Scientist: The target is a DUF6894 domain-containing protein from Bradyrhizobium, and the binder is a nanobody, numbered sequentially.

Target sequence: MPRYYFDSRDNEKFVSDEIGVEVASLQEVKTLASTAMAELARDVLPGSVARRLAIEVRDEFGLLLSVCLRFEIEPARQIT

Starting nanobody: EVQLVESGGGLVQAGGSLRLSCVASGITRISPIMAWYRQPPGNERDWVATIFGDITNYADSVKGRFTVSRDNAKNTLYLQMNSLEPEDTATYYCWDLHRKIWGQGTLVTVSS

Predicted starting complex, target first:
């Protein structure tokens, strides 16, 4: 089975996956990356005003795909 | 404030079994990617197993003998170790990949 690496990015903070996991299909890779993004967002977004998150998936040939999330709280009117 | 605490280590005879636990505190949920490492006396930490959702991967030296699992409701990672060998003697650590935190370790000693 191919091995994939799931790096994470939280604004300037980068965490490299040096272990990886063997996954049978690209569809499952996308599901795992999306799940990792959902869990990361749950942990870090409460209390944030703006944030940029990514799960960057690598294989033996390099970067394969990224799951990206851009978060902003936008006021609809001025808040005093 | 986030802590990982391993337990379940001890002295066991070769061929025996142990179940290690890693309990997380200060968070509502352990990361989707968790790993077990071990550090034999006088050596570097070696990767043992990774769990990512339902996907598990193992080092060749433990395949078929060790099983990693998780209980998200209890914020707990497990390592079931069967058919233990003296070469499995080490301090076992859990690792939360995305948070970059280690547990404190639990010692496993396998006597012949």
């Amino acid at each position: 089975m191919p091995r994939y690496y799931f790096d994470s990015r939280d604004n300037e903070k980068f965490v490299s996956d040096e272990i990886g996991v063997e996954v049978a299909s690209l569809q499952e890779v996308k599901t795992l990356a999306s799940t990792a993004m959902a869990e990361l967002a749950r942990d870090v977004l409460p209390g944030s005003v703006a944030r940029r998150l990514a799960i960057e998936v690598r294989d033996e040939f390099g970067l394969l795909l990224s799951v990206c999330l851009r978060f902003e709280i936008e006021p609809a009117r001025q808040i005093t | 404030e986030v802590q990982l605490v391993e337990s379940g280590g001890g002295l066991v005879q070769a061929g025996g079994s142990l179940r290690l636990s890693c309990v997380a505190s200060g968070i509502t949920r352990i990361s989707p990617i968790m790993a077990w490492y071990r550090q034999p006396p006088g050596n570097e930490r070696d990767w043992v197993a990774t769990i990512f959702g339902d996907i598990t991967n193992y080092a060749d030296s433990v395949k078929g003998r060790f099983t990693v699992s998780r209980d998200n409701a209890k914020n707990t990672l497990y390592l079931q170790m069967n058919s233990l060998e003296p070469e499995d003697t080490a301090t076992y650590y859990c690792w939360d990949l995305h948070r970059k935190i280690w547990g404190q370790g639990t010692l496993v000693t396998v006597s012949s």

What is the site like?

Colleague: It combines an acidic loop bearing hydrophobic I19 and V21, a strand carrying F6 and S8, and a helical face from E28 to D43. Every structure and binding outcome here is computed rather than measured.

Scientist: Binder F52, in CDR2, sits against target F6, V21, L32 and A36. What does F52W do?

Colleague: Predicted affinity falls, and no reliable pose emerges. This hydrophobic hollow may be too small for tryptophan.

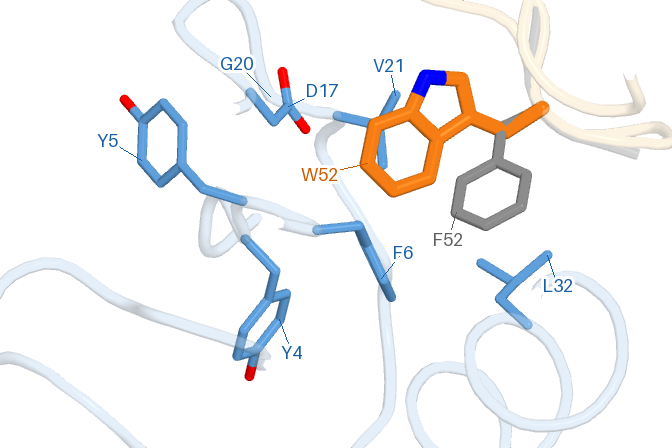
F52W overlaid on the parent pose, with the old side chain gray, the new one orange and target residues, including F6, V21 and L32, blue. Throughout, dashed lines are the polar contacts of just the one model drawn; a bond that most other predictions lack is treated as absent in the text.

Scientist: And P32V/K100R? Binder P32 touches target E39, and K100 touches target V15.

Colleague: That design is predicted to bind more weakly. Its placement is uncertain, so contacts cannot tell us which substitution is responsible.

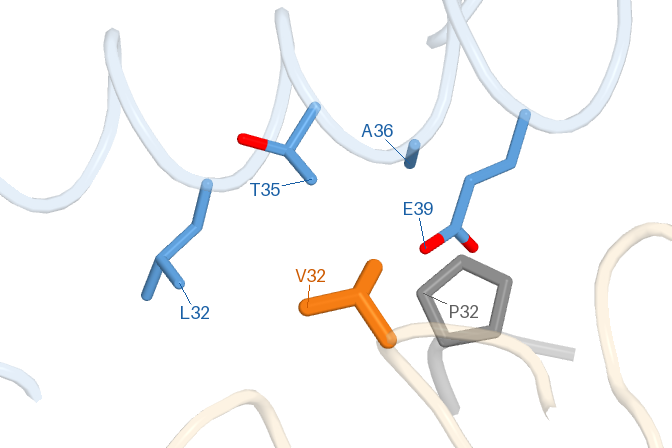
P32V beside target L32, T35, A36 and E39.

Scientist: Binder R29 pairs with target E39 near the like-charged R42, while W95 grazes target I19. What about R29M/W95M?

Colleague: The modelled interaction gets weaker, with no dependable pose. Losing the salt bridge or the aromatic ring could outweigh any relief from repulsion.

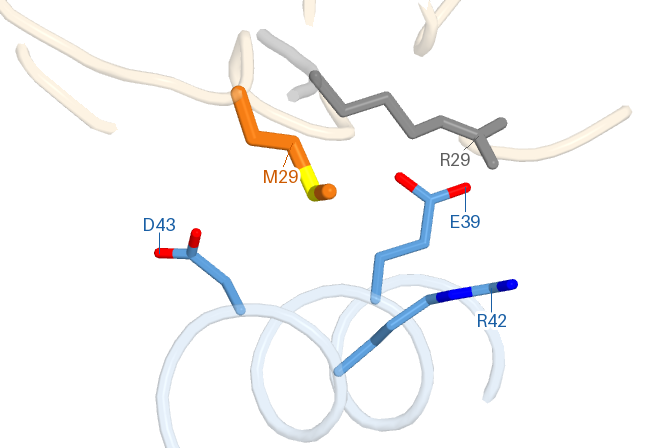
R29M near target E39, R42 and D43.

Scientist: The binder's I55 lies against target E28 and L32. How does I55S fare?

Colleague: It is predicted to be neutral, and the parent sequence stays. Serine only brushes E28, and the nanobody shifts, gaining CDR1 contacts with target L32 and T35 while losing some with F6, I19 and V21. These may cancel out.

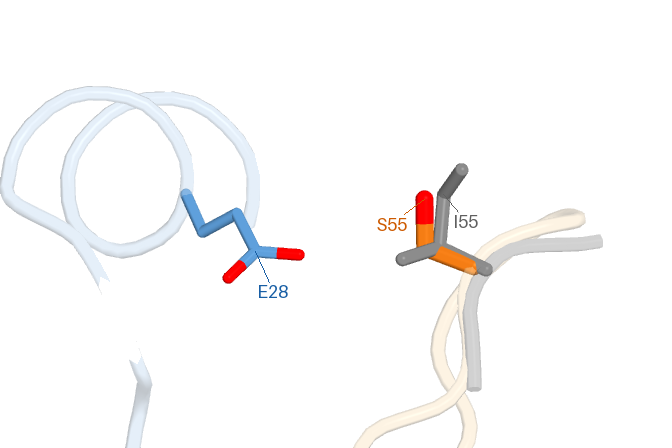
I55S near target E28, with the parent overlaid on the new pose.

Scientist: In CDR3, L97 rests on target D17. What happens with L97K?

Colleague: Predicted affinity falls sharply, leaving no credible pose. Despite the nearby acid, this position may need nonpolar packing, and burying a charge is costly.

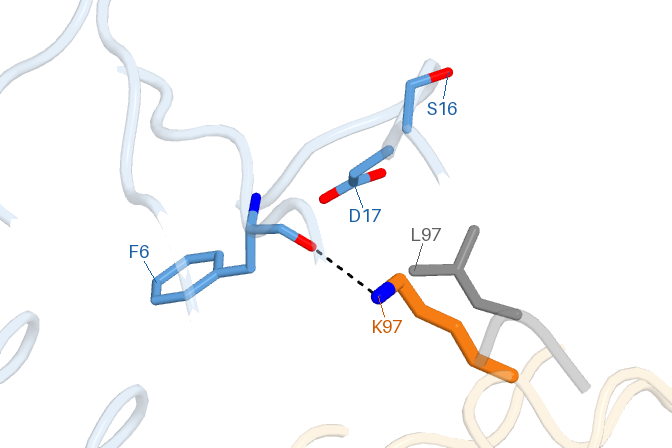
L97K beside target F6, S16 and D17.

Scientist: What about W95Y/R99K? Binder W95 skims target I19, and R99 forms a salt bridge with target D43.

Colleague: Predicted affinity rises, and this becomes the parent sequence. K99 keeps the bridge, Y95 and L97 both press against I19, and binder H98 and K100 gain hydrogen bonds to the target backbone at F6 and S16. The smaller ring may let CDR3 settle closer, though neither substitution is isolated.

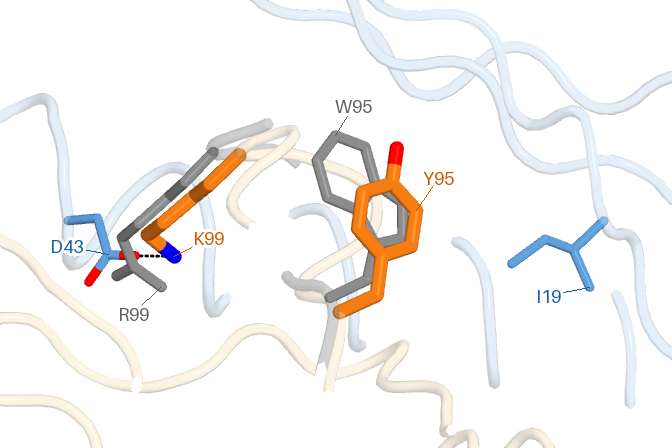
W95Y/R99K with target I19 and D43.

Scientist: Binder T28 has no steady contact, and K99 pairs with target D43. What does T28P/K99R give?

Colleague: It is predicted to bind more tightly, so both are carried forward. P28 grazes D43, R99 retains the salt bridge, and binder R29 now also pairs with D43. Proline may stiffen CDR1 helpfully, but the restored arginine could contribute too.

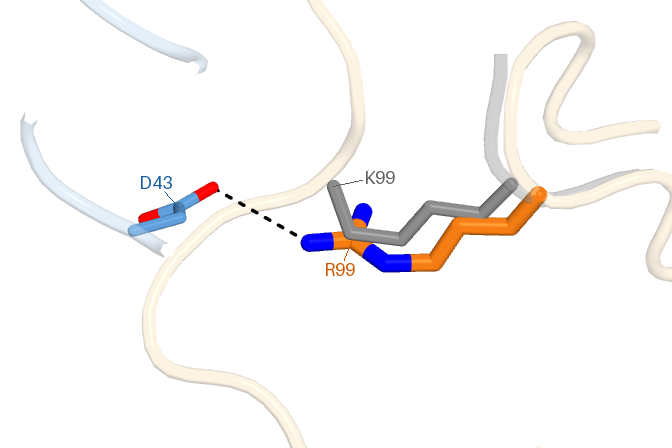
K99R beside target D43.

Scientist: Binder Y95 and L97 share target I19, and L97 also meets D17. How about Y95W/L97R?

Colleague: The modelled interaction gets much weaker, and the pose is unresolved. As with L97K, I suspect the positive charge, although tryptophan may add to the damage.

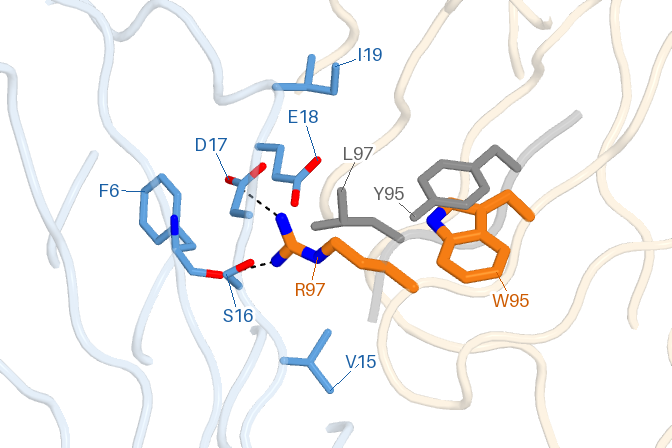
Y95W/L97R with target F6 and V15 through I19.

Scientist: Consider P32A/H98L. Binder P32 contacts target A36 and E39, while H98 touches target S8 and hydrogen-bonds to the F6 backbone.

Colleague: The pair is predicted to be deleterious. In a shifted pose, the A32 backbone bonds to E39, L98 moves to target E39 and L40, and binder R29 loses its salt bridge. Leucine's side chain cannot hydrogen-bond, which may release CDR3 from the strand.

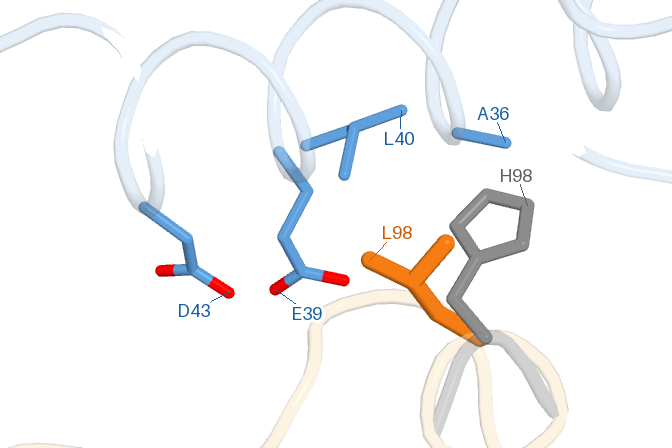
H98L near target E39 and L40, with the parent overlaid on the new pose.

Scientist: Binder R29 lies against target R42 and pairs with D43, and binder I55 touches target L32. What of R29Y/I55L?

Colleague: Predicted affinity falls. Y29 still meets R42, and L55 reaches target V21 as well as L32. The lost salt bridge probably matters more than the extra packing.

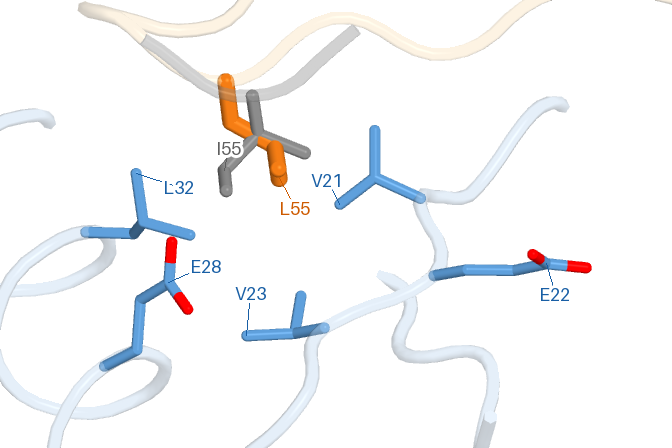
I55L among target V21, E28 and L32.

Scientist: And Y95H alone, where the binder's tyrosine leans on target I19?

Colleague: That is predicted to be strongly deleterious, with no trustworthy pose. Histidine is smaller and more polar, so it probably covers isoleucine poorly.

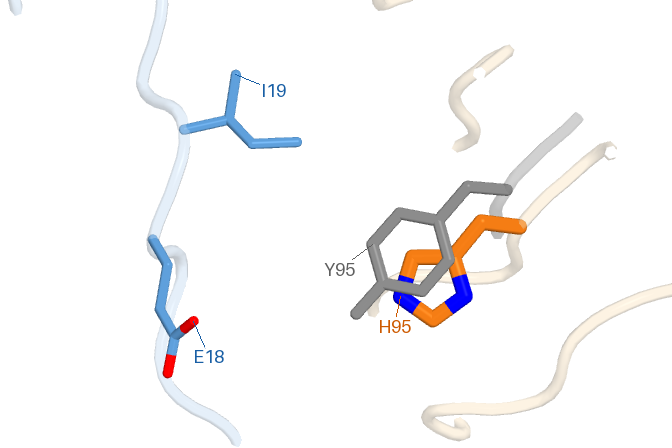
Y95H beside target E18 and I19.

Scientist: Binder P32 meets target A36 and E39. N57 lies along target V21 and E22, hydrogen-bonding to the latter's backbone. What does P32R/N57K do?

Colleague: The design is predicted to bind far more weakly and cannot be placed reliably. Long, charged side chains may not fit these close contacts, however acidic the surroundings.

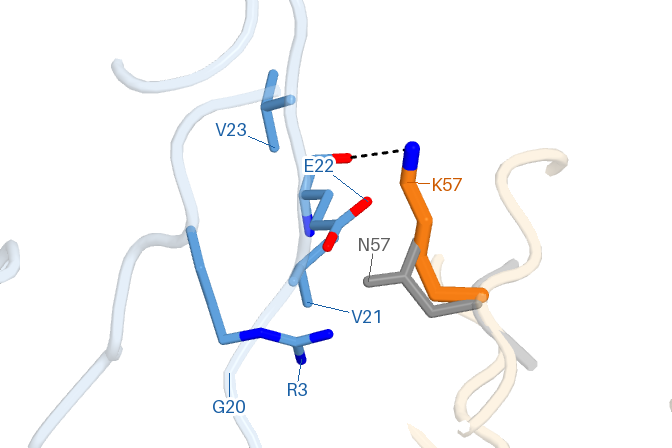
N57K near target R3, V21 and E22.

Scientist: P32L/T50K changes that same proline, plus binder T50, which touches target V21. What follows?

Colleague: Predicted affinity falls steeply, and the pose is uncertain. Leucine could crowd the helix, lysine could put a charge against valine, or both.

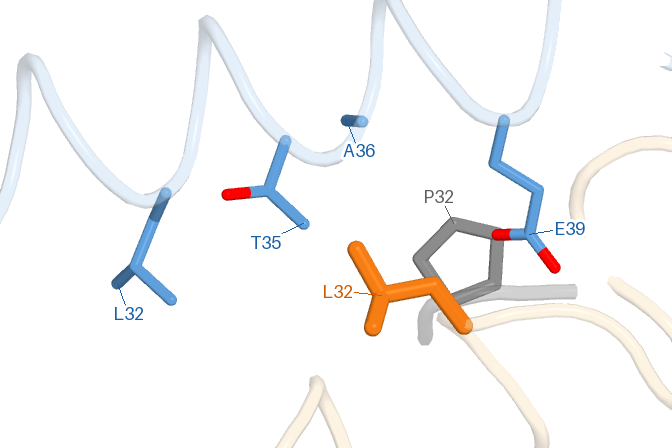
P32L facing target L32, T35, A36 and E39.

Scientist: What about H98Y? The binder's histidine contacts target S8 and bonds to the F6 backbone.

Colleague: The modelled interaction gets much stronger, and H98Y joins the parent sequence. Tyrosine keeps both contacts and also reaches the target's L40 and I55. Binder P32 gains target L40, while binder I33 leaves F6. The longer aromatic side chain seems to fill a hydrophobic space without sacrificing the hydrogen bond.

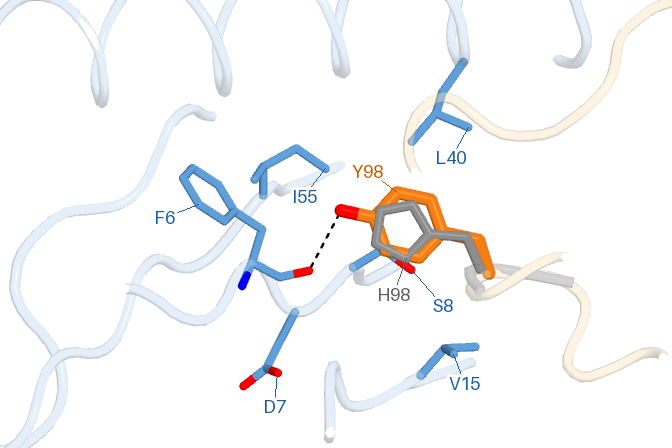
H98Y among target F6, S8, L40 and I55.

Scientist: Binder P32 now touches target A36, E39 and L40, and Y95 hydrogen-bonds to target E18 while covering I19. How does P32Q/Y95R fare?

Colleague: It is predicted to bind much more weakly, with no convincing pose. Both substitutions replace a packed ring with a flexible polar chain, so either could be responsible.

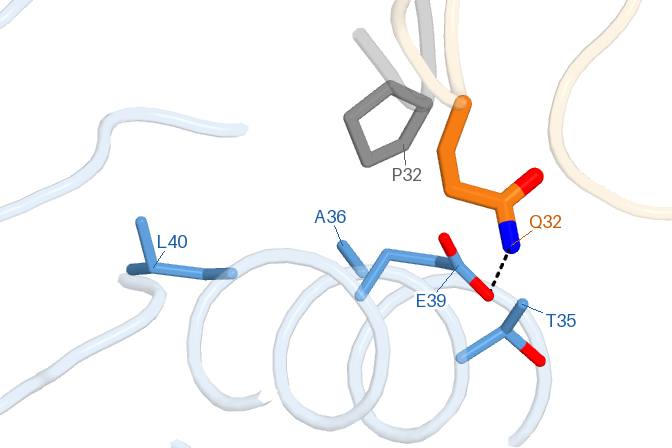
P32Q near target A36, E39 and L40.

Scientist: And Y95W/K100G? Alongside those Y95 contacts, binder K100 touches target V15, bonds to the S16 backbone and pairs with E18.

Colleague: The modelled interaction gets weaker. Both new residues merely brush V15. CDR3 picks up contacts with target D10 and K13, but binder Y37 leaves target I19, and T50 and F52 leave target V21. Losing the polar links to the loop may loosen this wider packing.

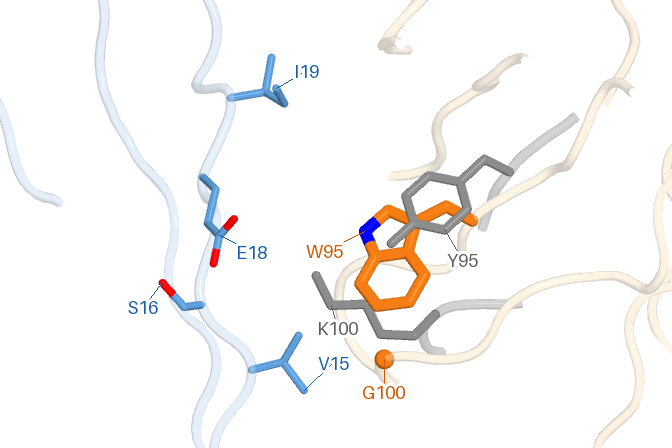
Y95W/K100G with target V15, S16, E18 and I19.

Scientist: What does N57F do, given the binder asparagine's contacts with target V21 and E22?

Colleague: Predicted affinity falls a long way, and no clear pose remains. Phenylalanine cannot supply the hydrogen bond to the E22 backbone and may also be too bulky.

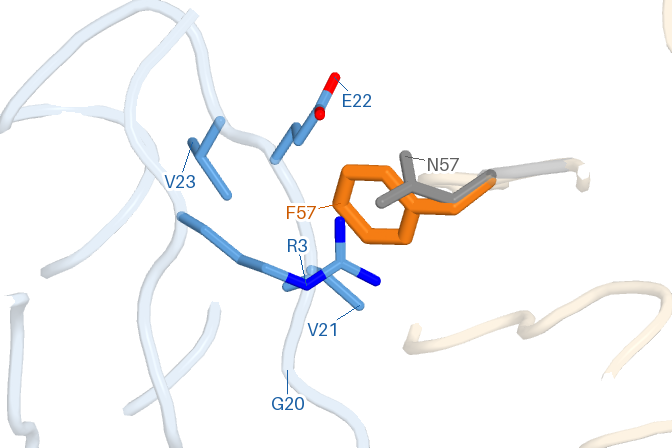
N57F overlaid on the parent pose, near target R3, V21 and E22.

Scientist: Binder Y98 engages target F6, S8, L40 and I55, while R99 now only grazes target D43. What about Y98R/R99K?

Colleague: That is predicted to be highly deleterious. Both new residues form salt bridges with D43, and R98 still touches L40, but the F6 hydrogen bond goes, along with binder R29's bridge and some P32 packing. Lysine was tolerated at 99 earlier, so losing tyrosine is the likelier cause.

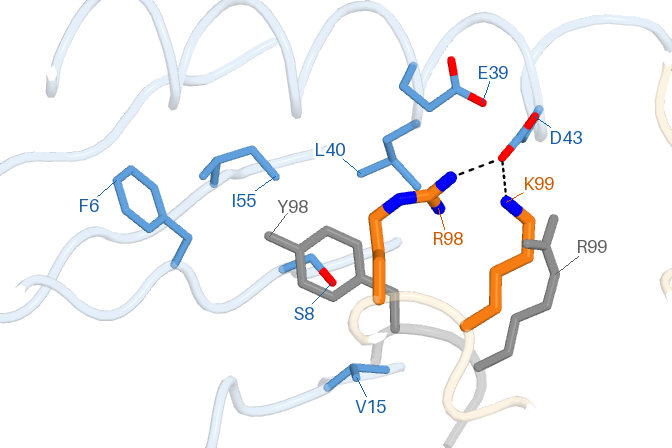
Y98R/R99K with target F6, S8, L40, D43 and I55.

Scientist: Binder T50 meets target V21, and binder I55 meets target L32. What happens with T50Y/I55N?

Colleague: The modelled interaction gets far weaker. Y50 touches target V21 and V23 and hydrogen-bonds to E28, but N55 has no stable partner. The pose moves, pulling binder F52 and N57 off V21 and breaking the bond to the E22 backbone. Tyrosine may gain its contacts by displacing its neighbours.

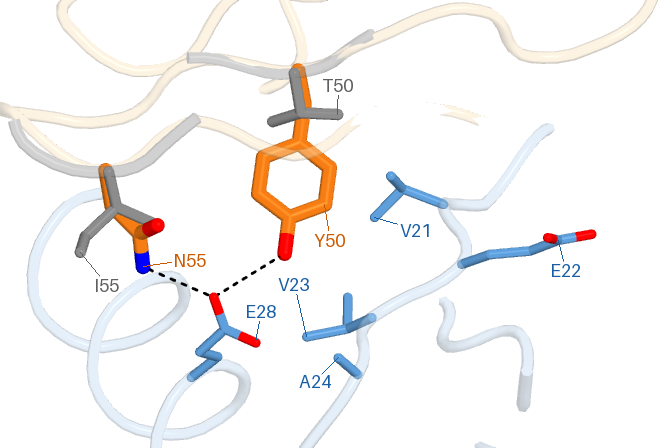
T50Y/I55N near target V21, V23 and E28, with the parent overlaid on the new pose.

Scientist: Which design is best overall?

Colleague: The one carrying T28P/W95Y/H98Y, with position 99 back to arginine. It is predicted to bind far more tightly than the start, and its interface is modelled with confidence.

Final sequence: EVQLVESGGGLVQAGGSLRLSCVASGIPRISPIMAWYRQPPGNERDWVATIFGDITNYADSVKGRFTVSRDNAKNTLYLQMNSLEPEDTATYYCYDLYRKIWGQGTLVTVSS

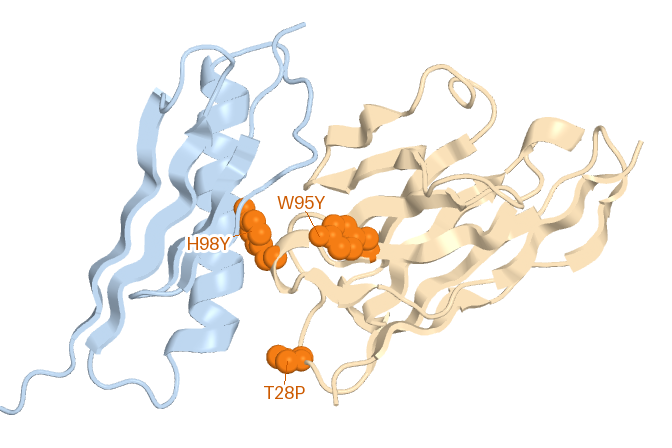
The final complex, with the target pale blue, the binder pale orange and the T28P/W95Y/H98Y side chains as orange spheres.

Scientist: So what does this target want from a binder?

Colleague: The predictions favor side chains that pack and hydrogen-bond at once. The clearest is binder Y98, spanning the target's strand and helix. Against the target loop, they favor tyrosine at binder position 95, leucine at 97 and asparagine at 57. Binder F52 suits the hydrophobic hollow, while framework Y37 and W47 cover target I19.

Paired substitutions suggest, less firmly, keeping the binder's compact P32 and T50, its P28, and R29 and K100 for their salt bridges. Binder position 55 tolerates serine.

The predictions disfavor extra bulk at binder positions 52 and 57, histidine at 95, and positive charge at 97 or probably 98. Although the site is acidic, every design that adds a positive charge is predicted to bind much more weakly.